# Minibinder changes against NADH-quinone oxidoreductase subunit 5

The target is NADH-quinone oxidoreductase subunit 5 from Ferrimicrobium acidiphilum.

Target sequence: MSRILSDVIILERSDYLSTVEARHQAGYIYLADITCVDYLNDQTRAMTNDLKLERFELVVNLRSFAPPAILRLRVQIPEQNPVAPSIFALYPGAEAMEREVYDLFGIRFENHPDLTRILLPEDWEGHPLRKDYGVGRVPVQFKEVKRNR

Starting binder: GYKYVVTIFEFDGRTIFLGRLFPEDEDPDNYDPIIYKYKDSDDPEIIEETLEEIEDLLEEIIEEKQ

Predicted structure:
Amino acid sequence: MSRILSDVIILERSDYLSTVEARHQAGYIYLADITCVDYLNDQTRAMTNDLKLERFELVVNLRSFAPPAILRLRVQIPEQNPVAPSIFALYPGAEAMEREVYDLFGIRFENHPDLTRILLPEDWEGHPLRKDYGVGRVPVQFKEVKRNR
Amino acid sequence: GYKYVVTIFEFDGRTIFLGRLFPEDEDPDNYDPIIYKYKDSDDPEIIEETLEEIEDLLEEIIEEKQ
Repeated sequence: MSRILSDVIILERSDYLSTVEARHQAGYIYLADITCVDYLNDQTRAMTNDLKLERFELVVNLRSFAPPAILRLRVQIPEQNPVAPSIFALYPGAEAMEREVYDLFGIRFENHPDLTRILLPEDWEGHPLRKDYGVGRVPVQFKEVKRNR
Repeated sequence: GYKYVVTIFEFDGRTIFLGRLFPEDEDPDNYDPIIYKYKDSDDPEIIEETLEEIEDLLEEIIEEKQ
């Protein structure tokens, strides 16, 4: 798929659902992905003038085909109350993606139709995959960030 | 500056992706992943697409640290 990233918006959690609803109405009717970033121990995160950056960042890629565009939302989720509204009502594909985020990061999704752990047993706490560095992995090349090559 | 590594492995019928971000000249083994993702598929096209999305996000985060 040719990548056409048109914009990135950093959001407080309270603006997440309303922003998604507005973009859905504006033609971003396809959900490309939901993922999450855990910035635990990242001492270098900057605060924007208007926005506190949080430990968890819910990353949502929405797509429009008319006009072609990809919008990335980077939603700040507080560590002390890691909750976001589900967007399943607008994007049925969100069901599995939100469940994955819950399973891996512990972020709960309000009004999600079936929030259960998919990958890990319900009694499995924390980040058990931290010890997986040497287990059965496929080698992936190191990739330096290149700005002007 | 910063670099990243994505580790891919299989667990319980799923392909697991772990993204690490670390300062240049540091050992990636000293850093916990910041991105976790899995797919219920071992299809090379799905794996490559997933890897590209994770790398794109990591590159954006690195750019932000400038």

All structures and binding effects described here are inferred by computation, and none has been measured.

## The first and third strands

The mutant T7D/Y36M underperforms the starting binder in silico. On the first strand, T7 rests against the target's R137, whereas aspartate only grazes the target's K143 in a shifted pose. On the third strand, methionine keeps the tyrosine's contacts with target L104 and F105, and the binder's L18 gains one with target L129. The lost arginine contact may be the cost, and the starting binder remains the parent.

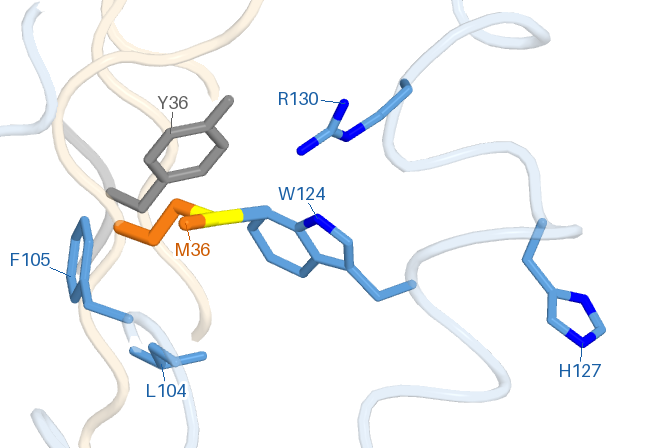
Y36M near target L104, F105 and W124, with the old side chain in gray, the new one in orange and target residues in blue. Throughout, dashed lines are the polar contacts of just the one model drawn; a bond that most other predictions lack is treated as absent in the text.

D32Y/K65I/Q66D is strongly disfavored by the calculation, which finds no reliable placement for it. The third-strand D32 has no stable target contact in the parent. At the helix end, however, K65 forms a salt bridge with target D42 and a hydrogen bond to T44, and the binder's Q66 lies against target R147. Isoleucine can make neither of the lysine's polar bonds, a plausible cause among the three changes.

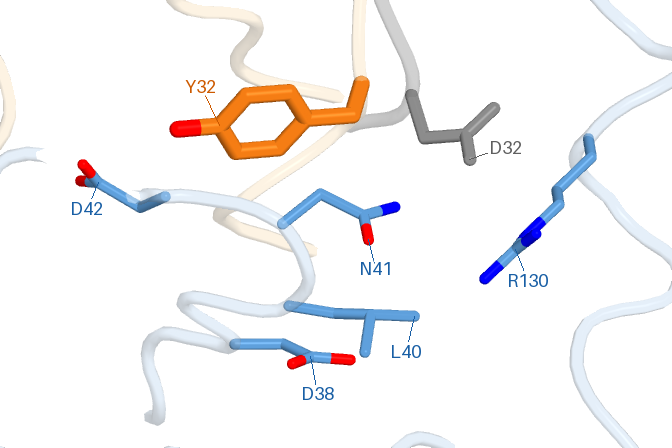
D32Y, with the mutant laid onto the parent's pose, near target D38, N41 and D42.

I34Q/Y36M outperforms the parent in silico and takes its place. Glutamine 34 keeps the backbone hydrogen bond with target D38 but trades the isoleucine's packing against V37 and D38 for contact with target K131. The flexible, nonpolar M36 touches target L104 and F105 and also reaches L129, as does the binder's L18. Since Y36M appears in both a favored and a disfavored mutant, its partner change seems to matter.

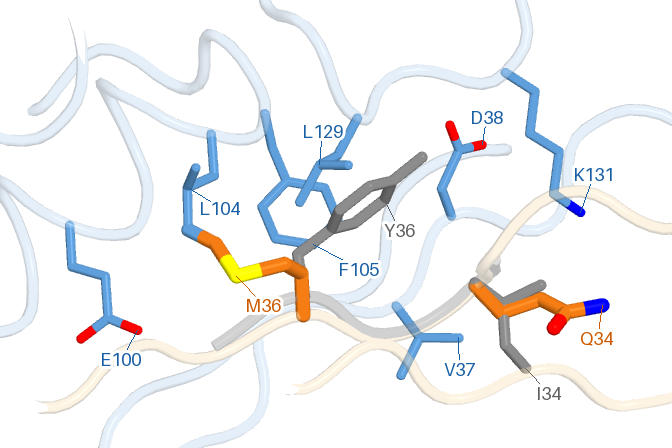
Y36M and I34Q, with the old binder laid onto the new pose, near target D38, L104, F105, L129 and K131.

The calculation heavily disfavors F11L/D32A. On the first strand, F11 only brushes target L119, while leucine settles against target W124. Alanine 32 loses the aspartate's contact with target K131, and the binder's L18 leaves target L129. These losses may outweigh the new nonpolar contact.

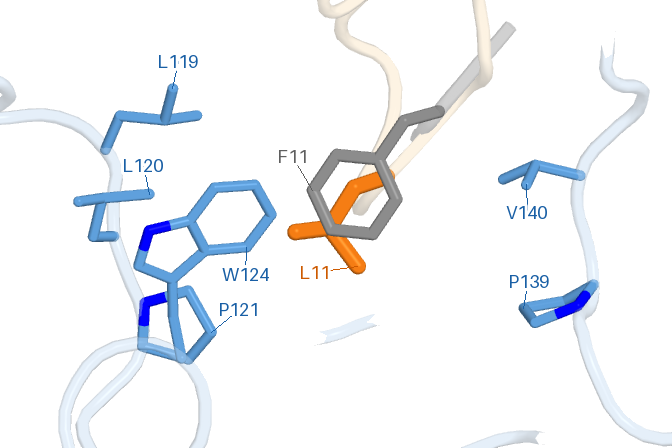
F11L near target L119, P121 and W124.

Q34H/I61V underperforms by a wide margin in silico and yields no dependable complex. In the parent, Q34 bonds to the target's D38 backbone and touches K131, while I61 on the helix sits against target V37 and Y39. A rigid histidine may fit less well, or the shorter valine may leave that nonpolar patch underfilled.

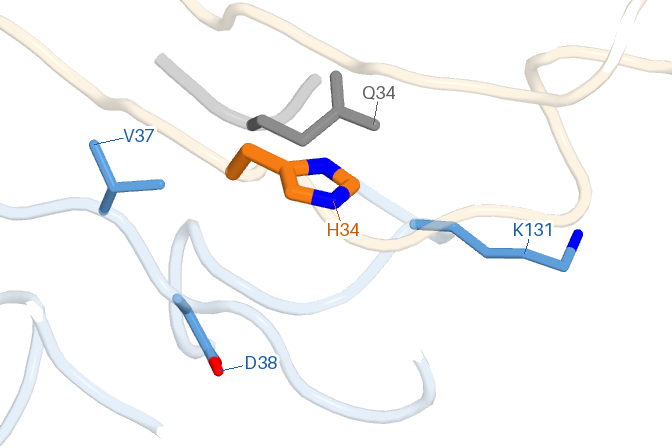
Q34H near target V37, D38 and K131.

F9Y/F11K is also strongly disfavored by the calculation, with no trustworthy pose. The parent's F9 lies against target F142, and its F11 is at the fringe of target L119. Adding a hydroxyl and a charge next to these hydrophobic residues may be costly, as polar groups need bonding partners when shielded from water.

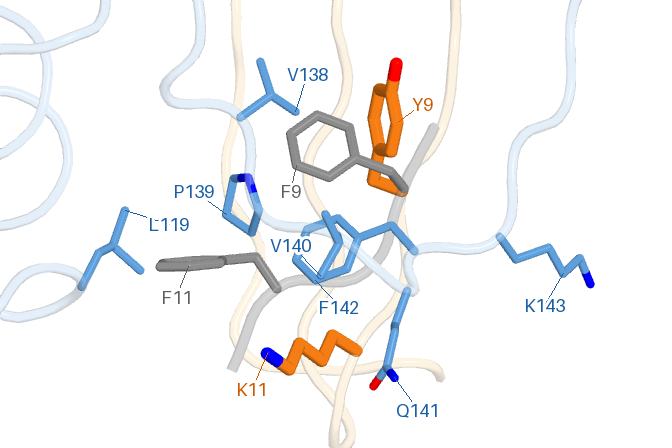
F9Y and F11K near target L119, V140 and F142.

## The sheet and the target's loops and tail

I16D/L18N/P33V is favored by the calculation and becomes the parent. On the second strand, position 16 has no lasting contact before or after, and N18 gives up the leucine's contact with target L129. On the third, P33 merely skims target L129 and K131, whereas valine nestles against target Y39 and D42.

The pose shifts: the binder's D32 gains a backbone hydrogen bond with target N41, and its Y4 meets target V145. Contacts with target K131 and a salt bridge from binder E55 to target R147 disappear. Valine suits a strand better than proline and may help extend the backbone pairing, though its effect is not isolated.

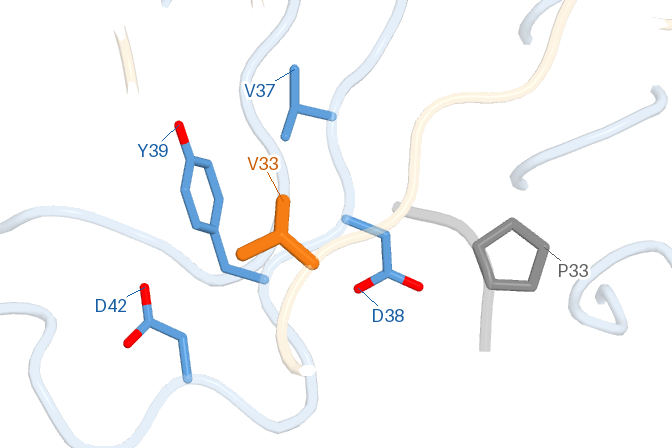
P33V, with the old binder laid onto the new pose, near target D38, Y39 and D42.

K3E/V5T performs on a par with the parent in silico and is not kept. Both sites are on the first strand. Glutamate removes the like-charge pairing of K3 with target K146 but makes only glancing contact with K146 and R147. Threonine, similar in shape to valine, keeps the contact with target E144. The binder's L57 loses target R72, possibly offsetting any electrostatic relief.

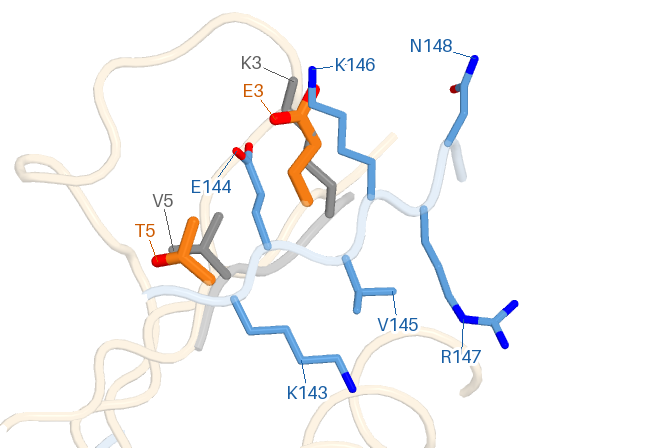
K3E and V5T near target E144, K146 and R147.

Y4E/E10D falls far below the parent in silico, and no credible pose emerges. On the first strand, Y4 rests against target V145 and R147, while E10 hardly reaches target V138. Replacing a broad aromatic ring with a charged group is the likelier problem, although aspartate is also a poorer strand former than glutamate.

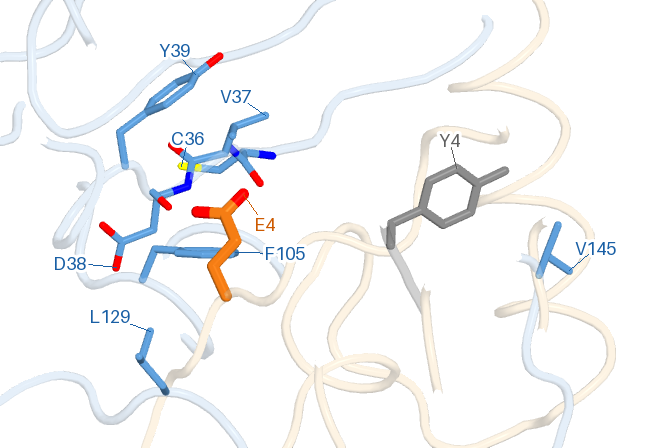
Y4E, with the mutant laid onto the parent's pose, shown with target V37, Y39 and V145.

The calculation disfavors V6I/R14K/M36F by a large margin. Position 6 stays at the edge of target K143 and E144, and the second-strand K14 loses the arginine's contact with target L119. Phenylalanine 36 retains target L104, F105 and L129 and adds a backbone hydrogen bond to target T35, but the binder's Y38 loses target L104. The ring may crowd its neighbor, yet these modest differences do not fully explain the drop.

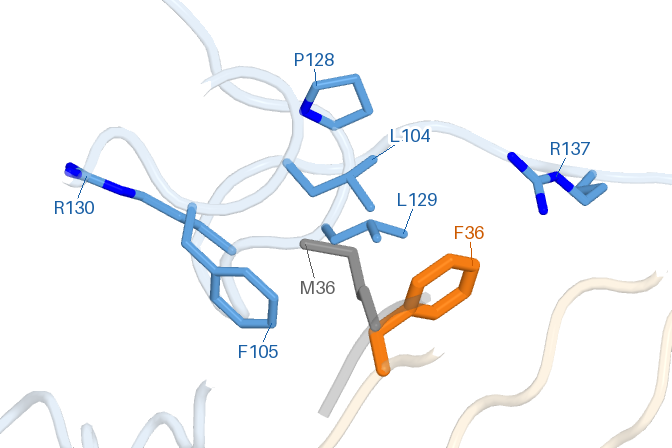
M36F near target L104, F105 and L129.

For D32L/Y38R the calculation is indifferent, so the parent stays. Leucine keeps the third strand's backbone bonds and packing with target N41 and D42 while removing a negative charge beside D42. Arginine keeps the tyrosine's backbone bond and contact with target E100 but loses target L104 and L119. In the shifted pose, binder K3 leaves target K146 and binder Y4 leaves target V145. Reduced repulsion and lost packing may roughly cancel.

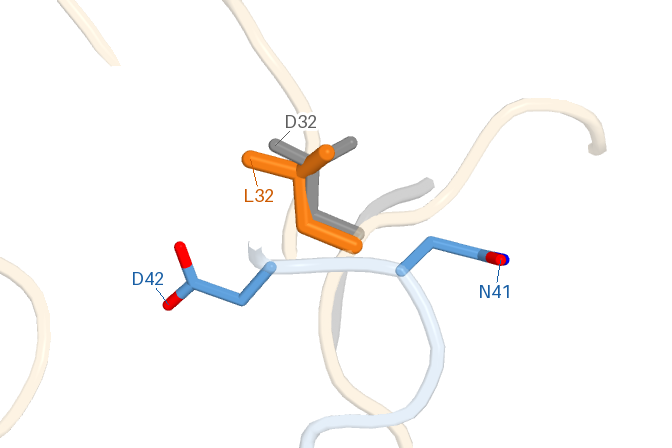
D32L near target N41 and D42.

## The helix and the adjoining strands

E55A/E60D, with both changes on the helix, underperforms in silico. Alanine loses the contact of E55 with target V145. E60 touches target V8 and bridges to both R72 and R74, while the shorter aspartate reaches only R72. As the pose moves, binder D56 also loses its bridge to target R72 and binder M36 leaves target L129. Despite a new hydrogen bond from binder K37 to target T35, the result suggests that glutamate's reach is useful here.

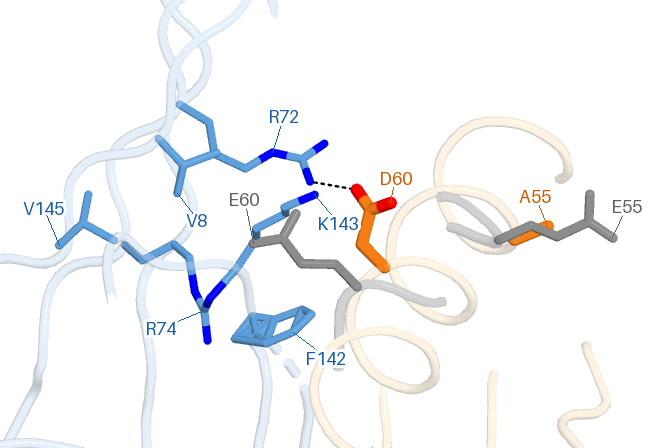
E60D and E55A near target V8, R72, R74 and V145.

I8L/E48I is neutral in the calculation and is not carried forward. The first-strand I8 lies against target K143, whereas leucine only brushes target V138, P139 and Q141. On the helix, isoleucine removes the salt bridge from E48 to target K143. The binder's E55 takes over that bridge, which may compensate.

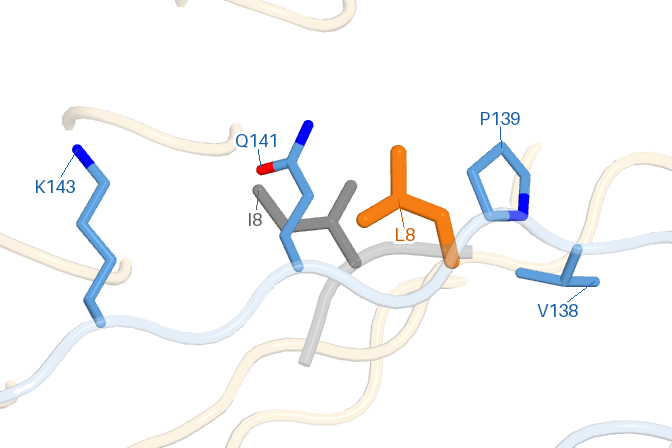
I8L near target V138, P139, Q141 and K143.

K37E/E53L outperforms the parent in silico and replaces it. Both sites face target D33, which forms a salt bridge with the third-strand K37 and has a like-charged neighbor in the helix's E53. Leucine 53 instead rests against D33 and makes a backbone hydrogen bond to target R72. E37 brings its own negative charge near D33, but touches and hydrogen-bonds to target T35.

In the shifted pose, the binder's K39 bridges to target D33, its E49 bridges to target R63, and its M36 bonds through the backbone to target T35. Binder K3 moves off target K146, and binder Y4 off target V145. The benefit seems to lie in this rearranged network and cannot be assigned to either change alone.

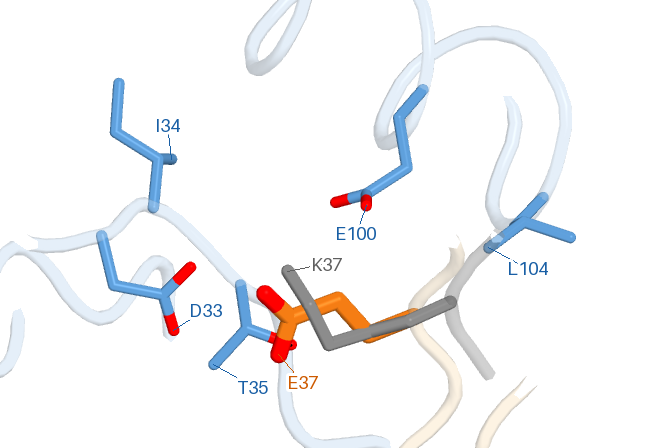
K37E near target D33, T35 and E100.

Y2R/Y38D comes out level with the parent in silico and is set aside. At the start of the first strand, arginine loses only the tyrosine's faint contact with target R149. Y38 lies against target E100 and L104 and hydrogen-bonds to D103, whereas aspartate touches target L119 and sits near the like-charged E100. Binder residues 31 and 32 also lose backbone bonds to target N41. The contacts do not explain why this costs so little.

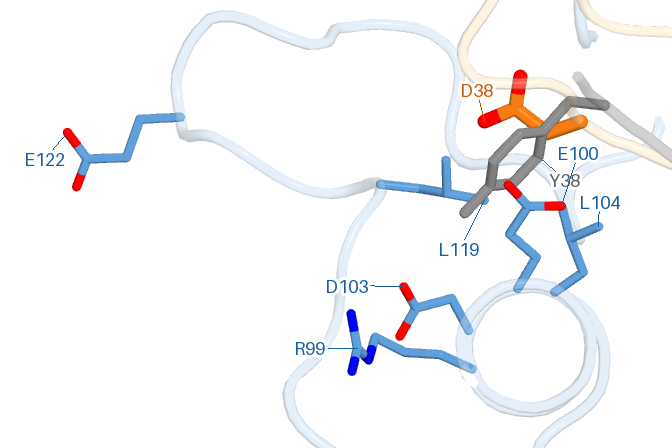
Y38D near target E100, D103, L104 and L119.

The calculation neither favors nor disfavors T7L/F11I/E52M, and the parent is retained. On the first strand, leucine 7 exchanges light contacts with target K143 and E144 for packing against F142, while position 11 stays clear of the target. On the helix, methionine 52 meets target I4 where glutamate met M1. The pose shifts, binder Y4 replaces binder L51 against target V145, and binder K3 returns beside the like-charged target K146. These exchanges appear to balance.

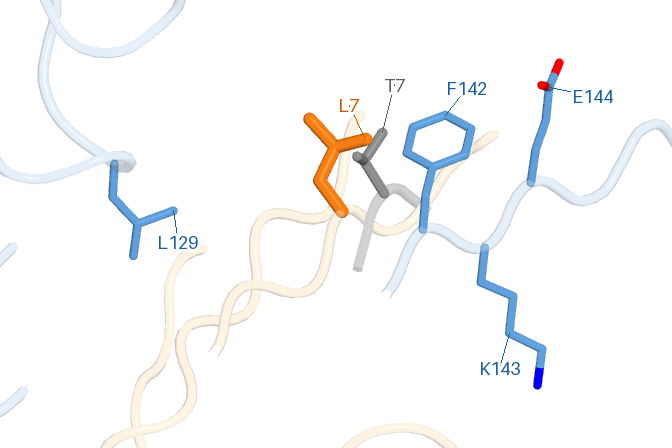
T7L near target F142, K143 and E144.

## What the target prefers

The best design carries I16D/L18N/P33V/I34Q/Y36M/K37E/E53L. It far outperforms the starting binder in silico, and its interface is predicted with confidence.

Final binder: GYKYVVTIFEFDGRTDFNGRLFPEDEDPDNYDVQIMEYKDSDDPEIIEETLELIEDLLEEIIEEKQ

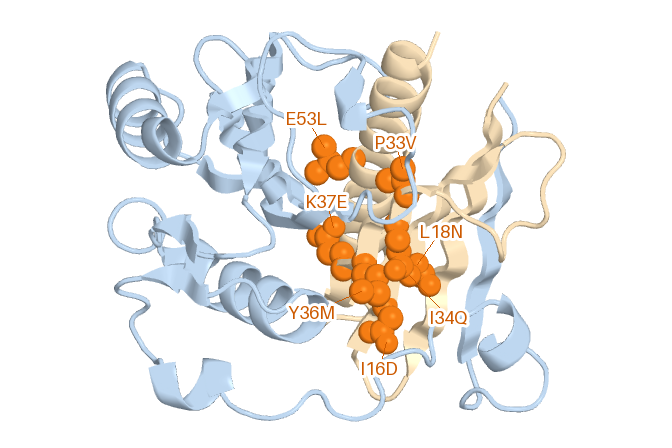
The final complex, with the target in pale blue, the binder in pale orange and side chains that differ from the start as orange spheres.

The predictions favor backbone pairing along two binder strands. Positions 31, 32, 34 and 36 bond to the target between T35 and D42, with valine at 33 and methionine at 36 supplying nonpolar contacts, the latter with target L104 and F105. Positions 6 and 8 pair with target V145 and K143, flanked by the aromatic Y4 and F9 against target R147 and F142.

On the helix, the favored design sets L57 and I61 against the target's V37, V59 and Y39 patch. Acidic binder residues at 49, 55, 56, 59, 60 and 64 meet target arginines, with the long E60 spanning R72 and R74. The target's D33 is met by binder L53 and K39, and its D42 by binder K65. Binder positions 3, 5 and 38 appear more tolerant.

The predictions argue against making the first strand's aromatics at 4 and 9 more polar, shortening E60 or I61, removing K65, or placing rings at 34 and phenylalanine at 36. Each of these comes from a mutant with several changes, so the individual warnings remain inferences.